Designing a minibinder for a Methanofollis N-acetyltransferase

The target is an N-acetyltransferase from Methanofollis, or possibly one domain of it. The site spans helices, strands and loops, and mixes hydrophobic side chains with polar groups and several arginines.

Target sequence: MPSSLLTERLELVPATPGHLDLDLTDHGALAALLEADVPADWPPEMIREARSPFLSMLRADPLSEGWNLWYLVCTGGDRRMLVGGCGFVGRPSVEGRVEIGYSLLPGCRGRGYASEAAAALIRWAFDDPEVTCVFARTYADLTQSIRLLRRLGFTPAGEEEGGVRVRYDLTRAQWERKIRWGWKKEEFIPAFP

Starting minibinder, 63 residues: MARLSLFGSLKERYSARRGAMVFEVTYPDRGRPEYMAYYPDRESEFFATLEDAKRAVEEYAAR

Here is the predicted structure of the unmutated complex.
Amino acid sequence: MPSSLLTERLELVPATPGHLDLDLTDHGALAALLEADVPADWPPEMIREARSPFLSMLRADPLSEGWNLWYLVCTGGDRRMLVGGCGFVGRPSVEGRVEIGYSLLPGCRGRGYASEAAAALIRWAFDDPEVTCVFARTYADLTQSIRLLRRLGFTPAGEEEGGVRVRYDLTRAQWERKIRWGWKKEEFIPAFP
Amino acid sequence: MARLSLFGSLKERYSARRGAMVFEVTYPDRGRPEYMAYYPDRESEFFATLEDAKRAVEEYAAR
């Protein structure tokens, strides 16, 4: 089981089957397990239906541990609070490619949390030497998502499914170039060394 | 509104051997659902129909 990750304002907590069971059944117990407030409007719509699939993936494939949902806990205030989720669609392919995603609660958007979380998870993914590419799929008209991906160093990869979906890639080479010129490894400190 | 397609509405529709699954993928303000063929060690694929996605995961499971 991977350790949680710490950023400037967030703790990223990898979901276990226990977390996902409680997320589906008992938000009070989930709050106790996360040691964080779970807001009344949890989960965001984009996560609501994904929880059962992630639980199924974890149970069917133990190697997918850490390659699913990560809870985003804001640590910067008087109380720890769940603000969103980020993570992957399963473990890297045999070619080393893995898909990243995120969703924040409506009241938590526009504060840079998604970018901060994604940067930490991208670093975590590329610490695995088998990972060659982190990619994302979104819609061409979602300009804020595309702007975030481009700021993180992703470039268009040209995928169109049904004519409306686009793919963005961040290769290991691009990421190594980005950290050389844009941000450094020591800016992210794991919760457990 | 910033979002990535990974965290759309996912509903499990089918399971095959070797951990392969089909998820129905829906976004609240987008048209028809799509069907994601999920594989533990391959990139996911998207299909317009449940039957095509089921065929894909069964072909994976048979290798």

Every gain, loss and neutral effect described here is a computational estimate, and the structures too are computed rather than measured. Each trial edits the best design so far, called the reference, and its edits are carried forward only if the result ranks higher.

Trial 1 changes Leu6 to Phe in a binder loop, where the leucine rests against target Ile100 and Gly101. The design ranks about the same, so leucine stays. The ring keeps both contacts and also reaches target Tyr102, Ala136, Ser145 and Leu149. There seems to be room for a larger side chain, but touching more residues need not improve a design.

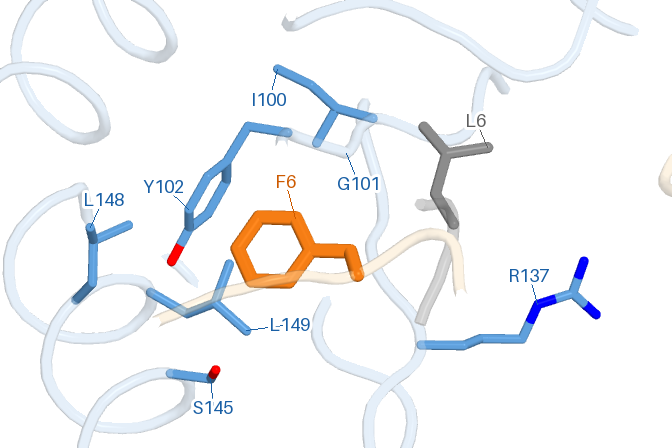
Leu6 to Phe near target Ile100, Gly101, Tyr102 and Leu149, with the old side chain gray, the new one orange and target residues blue. Only one of the repeated predictions is pictured each time, with dashes for its possible hydrogen bonds; the text goes by what most predictions agree on, which may be fewer bonds.

Trial 2 changes Tyr38 to Ile in the binder's third strand. The tyrosine lies against target Met57 and Gly90. This variant ranks worse, and the calculation cannot place it reliably on the target. A short, branched side chain may be unable to cover the surface that the flat ring spans.

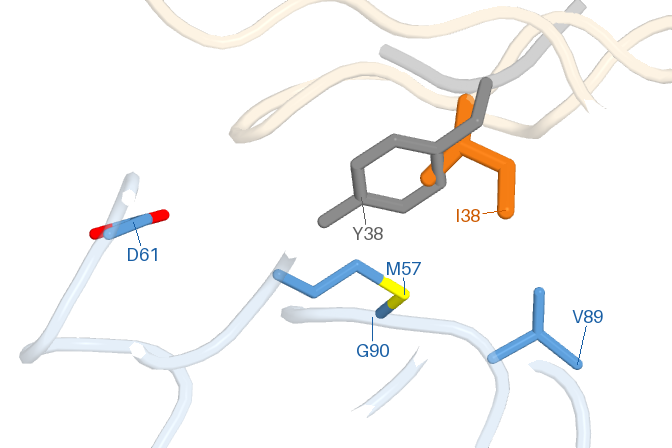
Tyr38 to Ile, with target Met57, Asp61, Val89 and Gly90.

In trial 3 the edit is Glu43 to Leu. This loop glutamate touches target Arg97 and Phe135 and forms salt bridges with target Arg97 and Arg167. The calculation disfavors the edit and gives no dependable bound structure. Leucine cannot pair with arginine's charge, which is a likely cause.

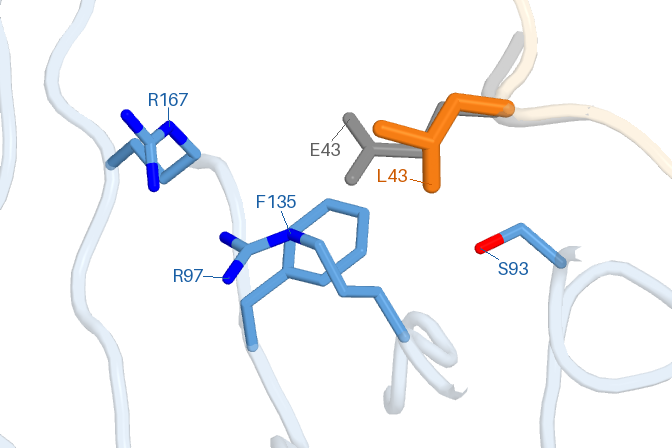
Glu43 to Leu, with target Arg97, Phe135 and Arg167.

Trial 4 changes Ala2 to Ser, at a loop position that only grazes target Gln144. The ranking hardly moves, and alanine is retained. Serine contacts target Tyr102 and makes a backbone hydrogen bond with it, to no evident benefit.

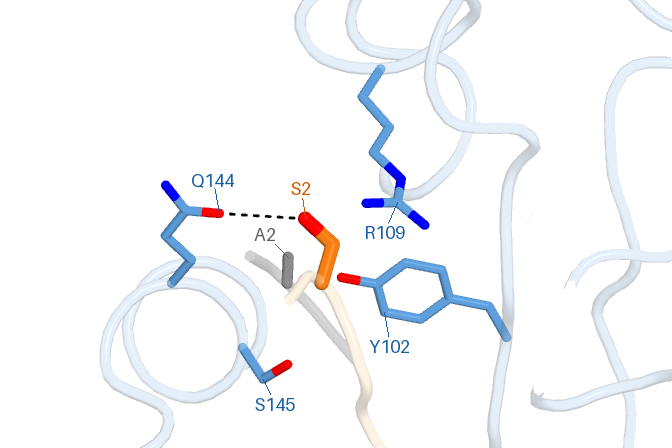
Ala2 to Ser, with target Tyr102, Arg109 and Gln144.

Trial 5 changes Glu43 to His, again replacing the partner of target Arg97, Phe135 and Arg167. The design ranks lower, and its placement is uncertain. Since neither a hydrophobic nor a polar substitute serves, the negative charge is probably what matters here.

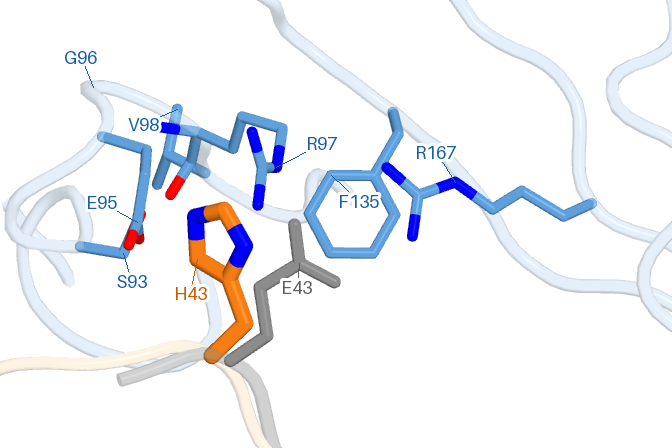
Glu43 to His, with target Arg97, Phe135 and Arg167.

Trial 6 combines Arg42 to Glu with Ser44 to Pro in the same loop. The arginine lightly touches target Ser93 and Val94, and the serine brushes target Val89 and Arg137. The pair ranks worse, leaving no trustworthy complex to inspect. Either the charge reversal or proline's constraint on the backbone could be responsible.

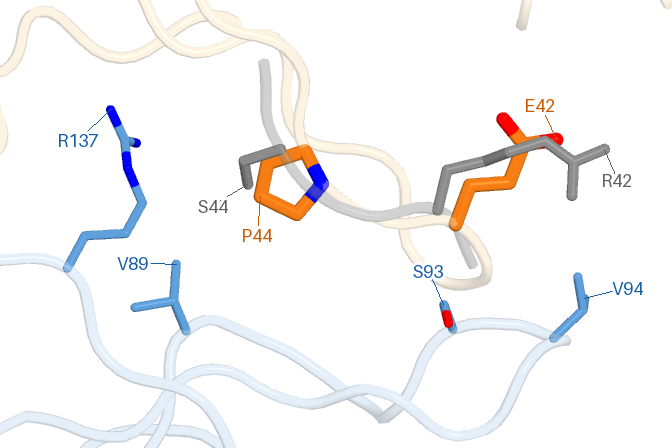
Arg42 to Glu and Ser44 to Pro, with target Val89, Ser93, Val94 and Arg137.

Trial 7 changes Asp41 to Gly. This loop aspartate leans on target Val94, and their backbones share a hydrogen bond. The variant ranks higher and becomes the reference. Glycine gives up the packing but keeps the backbone bond, while binder Ser44 gains a hydrogen bond to target Arg137. Glycine permits backbone angles that strain other residues, so it may let the loop settle more comfortably.

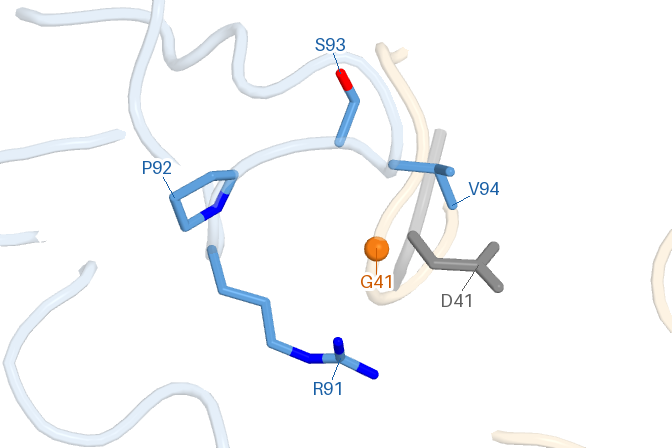
Asp41 to Gly, with target Pro92, Ser93 and Val94.

Trial 8 pairs two loop edits, Leu6 to Met and Ser44 to Ile. In the current reference, the leucine only skims target Arg137, whereas the serine hydrogen bonds to it. Together the edits rank lower. Methionine meets target Glu99 and Gly101, and isoleucine sits against target Val89 and Arg137 without serine's hydrogen bonds. Losing those bonds may contribute, but the two edits cannot be judged separately.

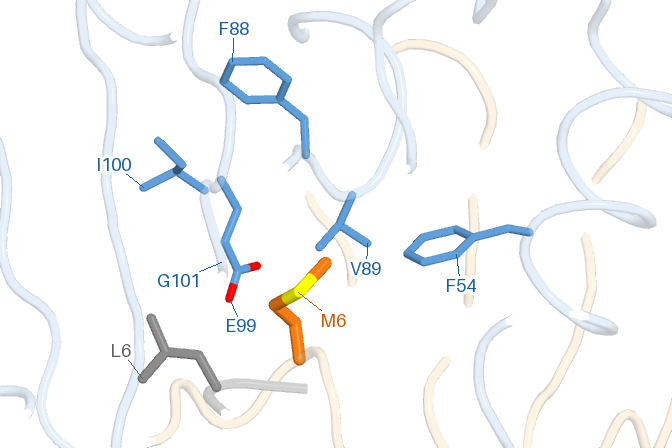
Leu6 to Met, with target Glu99, Ile100 and Gly101.

Trial 9 makes Phe23 to Tyr in the second strand and Arg42 to Gln in a loop. The phenylalanine covers target Pro53 and Met57, and the arginine just reaches target Ser93. The combination is disfavored. Tyrosine keeps the packing and adds a hydrogen bond to the Pro53 backbone, while glutamine remains marginal. Elsewhere, binder Phe7 loses target Gly87 and binder Met21 loses target Ser56, so small shifts in fit may outweigh the new bond.

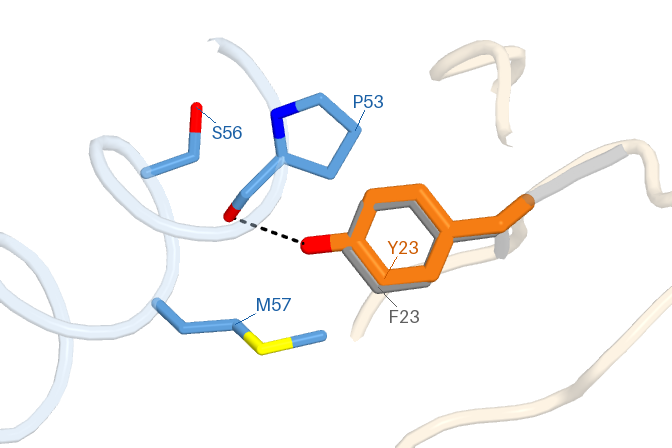
Phe23 to Tyr, with target Pro53, Ser56 and Met57.

Trial 10 introduces Leu4 to Glu and Gly8 to Glu in the binder's N-terminal loop. The leucine contacts target Tyr102, and the glycine scarcely meets target Met46. The design ranks better, and both edits are carried forward. Glu4 lies against target Leu142 and Gln144, hydrogen bonding to the backbones of target Gln144 and Ser145 and to the Ser145 side chain. Glu8 forms a hydrogen bond with target Tyr139 and a salt bridge with target Arg165. Binder Phe7 also gains a backbone bond to target Tyr102, although binder Ser44 loses its bonds to target Arg137. Both glutamates plausibly suit their surroundings: one meets the start of a helix, where free backbone NH groups welcome a negative charge, and the other meets an arginine. Their individual contributions are unknown.

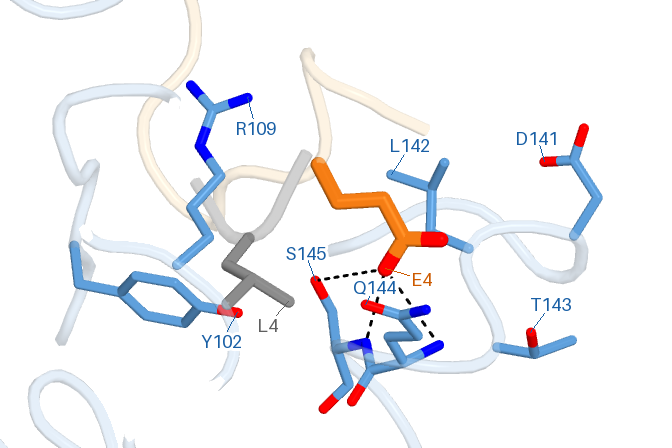
Leu4 to Glu, with target Tyr102, Leu142, Gln144 and Ser145.

Trial 11 changes Tyr27 to Glu, in a loop where the ring nestles against target Met46, Tyr139 and Leu142. The result ranks below the reference. Glutamate keeps the first two contacts but loses Leu142, and binder Glu4 loses part of its hold on target Leu142, Gln144 and Ser145. The ring probably provides nonpolar packing that also steadies its neighbors.

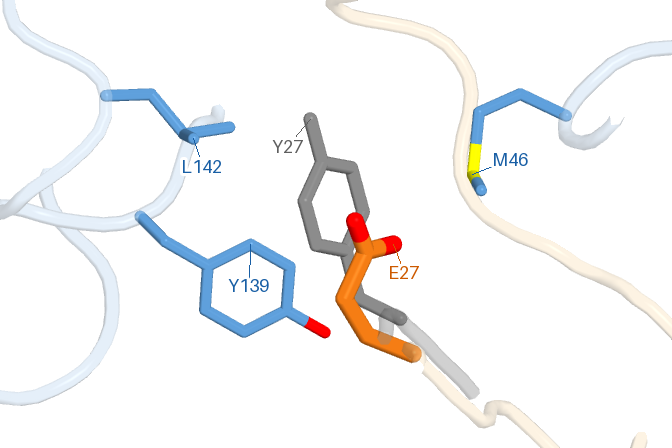
Tyr27 to Glu, with target Met46, Tyr139 and Leu142.

In trial 12 the edit is Glu12 to Arg, in the first strand, where glutamate hydrogen bonds to target Ser56. It ranks worse. Arginine bonds to the same serine, so the contacts do not explain the decline.

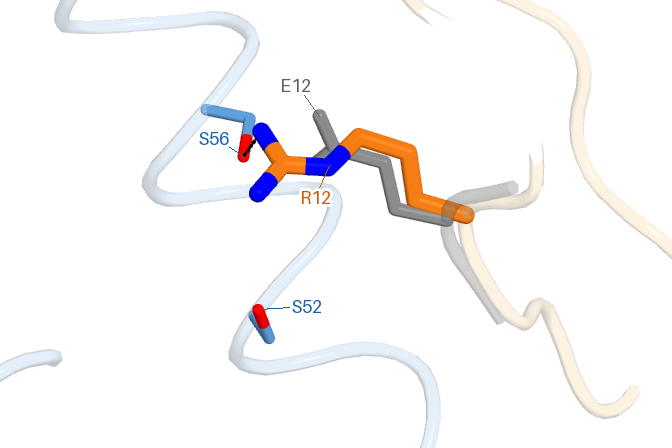
Glu12 to Arg, with target Ser52 and Ser56.

Trial 13 changes Leu10 to Met, also in the first strand. The leucine touches target Pro53. The calculation favors this edit, and it enters the reference. Methionine retains Pro53 and adds target Ala50 and Phe54, suggesting that its longer, flexible chain follows this hydrophobic helix face more closely.

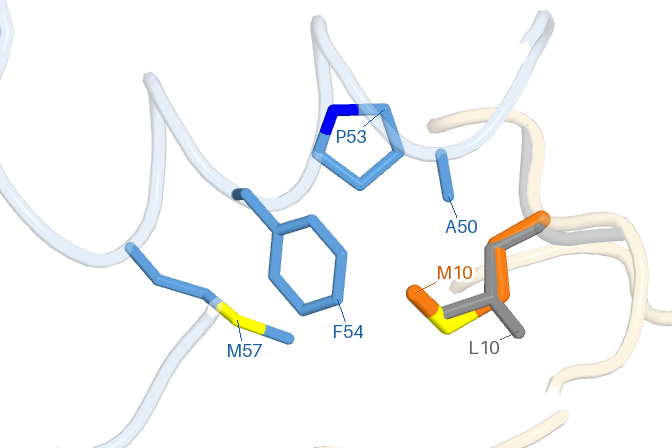
Leu10 to Met, with target Ala50, Pro53 and Phe54.

Trial 14 changes Tyr38 to Thr, replacing the ring that lies on target Met57 and Gly90. The variant ranks lower. Threonine reaches only Met57, and binder Glu4 loses contacts with target Leu142 and Gln144. As with isoleucine, a short, branched residue appears to be a poor substitute for the ring.

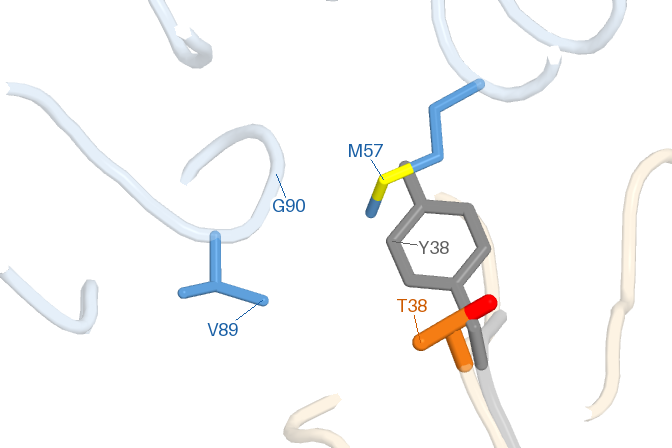
Tyr38 to Thr, with target Met57, Val89 and Gly90.

Trial 15 changes Arg3 to Asn in the N-terminal loop, where the arginine forms a salt bridge with target Glu45. This design ranks higher and takes over as the reference. Asparagine instead rests against target Arg109 and hydrogen bonds to it. A neutral amide probably sits more easily near that positive charge, and a salt bridge can be worth little when water competes for both partners.

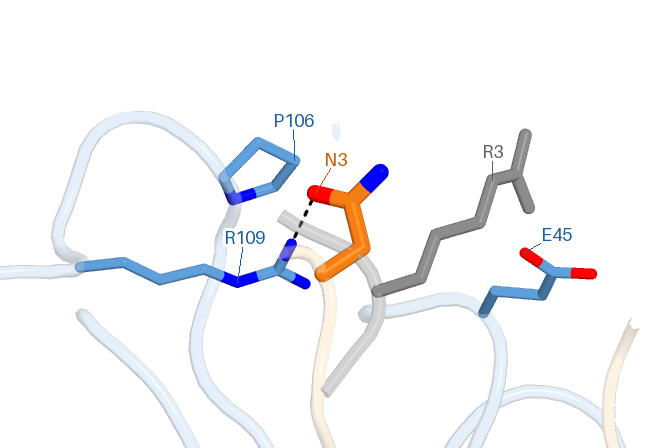
Arg3 to Asn, with target Glu45, Pro106 and Arg109.

Trial 16 changes Ser5 to Met in the same loop. The serine fits against target Met46 and Ser103, with hydrogen bonds to Ser103 and the backbone of target Tyr102. The variant ranks far worse. Methionine touches target Met46 and Arg109 but makes neither bond, and binder Asn3 loses its contacts with Arg109. The small hydroxyl side chain likely anchors the loop, whereas a bulky one both removes that anchor and displaces a neighbor.

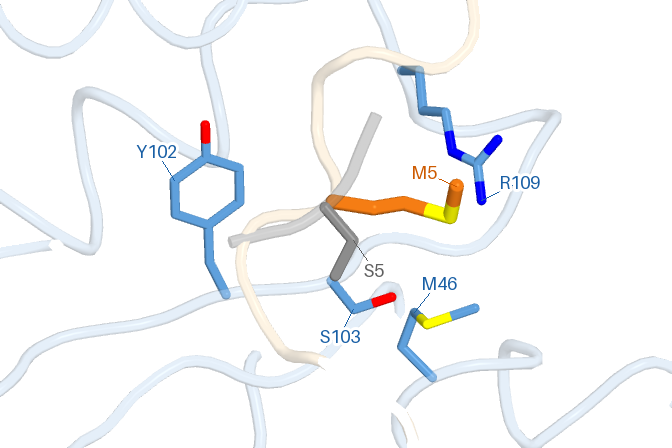
Ser5 to Met, with target Met46, Tyr102, Ser103 and Arg109.

Trial 17 changes Glu34 to Leu in the third strand, where glutamate makes a salt bridge with target Arg165. The two designs rank about level, so glutamate stays. Leucine lies against target Glu161 and Arg165, and binder Glu43 gains a salt bridge with target Arg137. These contacts may offset the lost pairing, especially as binder Glu8 also pairs with Arg165.

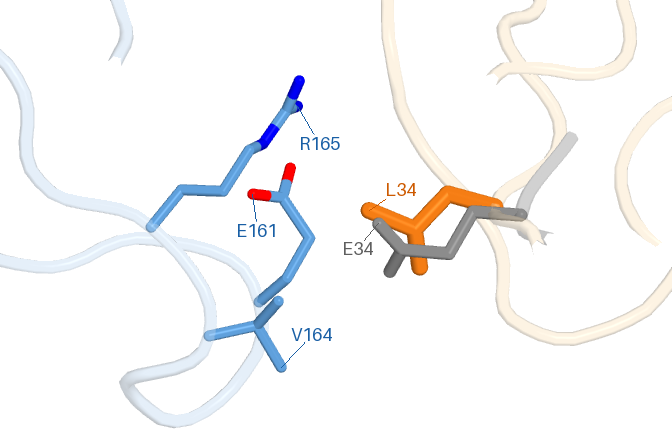
Glu34 to Leu, with target Glu161, Val164 and Arg165.

The best design overall is the one from trial 15, carrying Arg3 to Asn, Leu4 to Glu, Gly8 to Glu, Leu10 to Met and Asp41 to Gly. It ranks far better than the start, and its interface is predicted with confidence.

Final sequence: MANESLFESMKERYSARRGAMVFEVTYPDRGRPEYMAYYPGRESEFFATLEDAKRAVEEYAAR

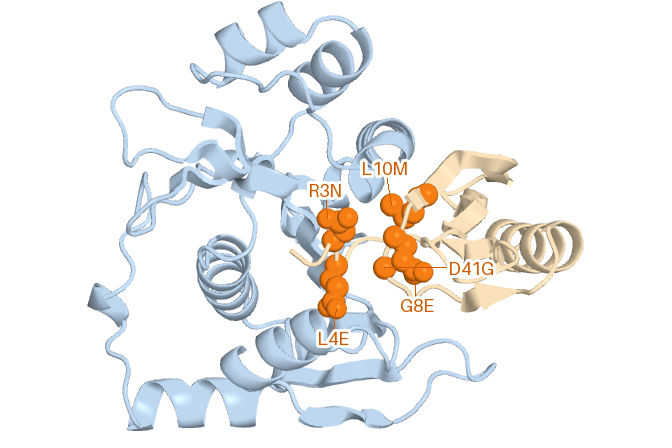
The final complex, with the target pale blue, the binder pale orange and side chains that differ from the start as orange spheres.

Against this target, the predictions favor a closely fitted N-terminal loop on the binder. It has a neutral amide at position 3 for target Arg109 and a small hydroxyl at position 5 for target Tyr102 and Ser103. Glutamates at positions 4 and 8, tested only together, face the helix start at target Thr143 to Ser145 and target Arg165, respectively. Binder Leu6 and Phe7 add hydrophobic packing and backbone bonds to target Tyr102, with phenylalanine also tolerated at position 6.

Elsewhere on the binder, they favor methionine at 10 and aromatic rings at 23 and 38 along the target helix from Ala50 to Met57, and tyrosine at 27 against target Met46, Tyr139 and Leu142. Glycine suits binder position 41 beside target Val94, and a negative charge suits 43 near target Arg97 and Arg167, while the charge at binder position 34 appears dispensable. The predictions argue against replacing the binder's tyrosines at 27 and 38 with smaller residues, neutralizing Glu43, reversing the charge of Glu12 and, most strongly, putting a bulky nonpolar side chain in place of Ser5.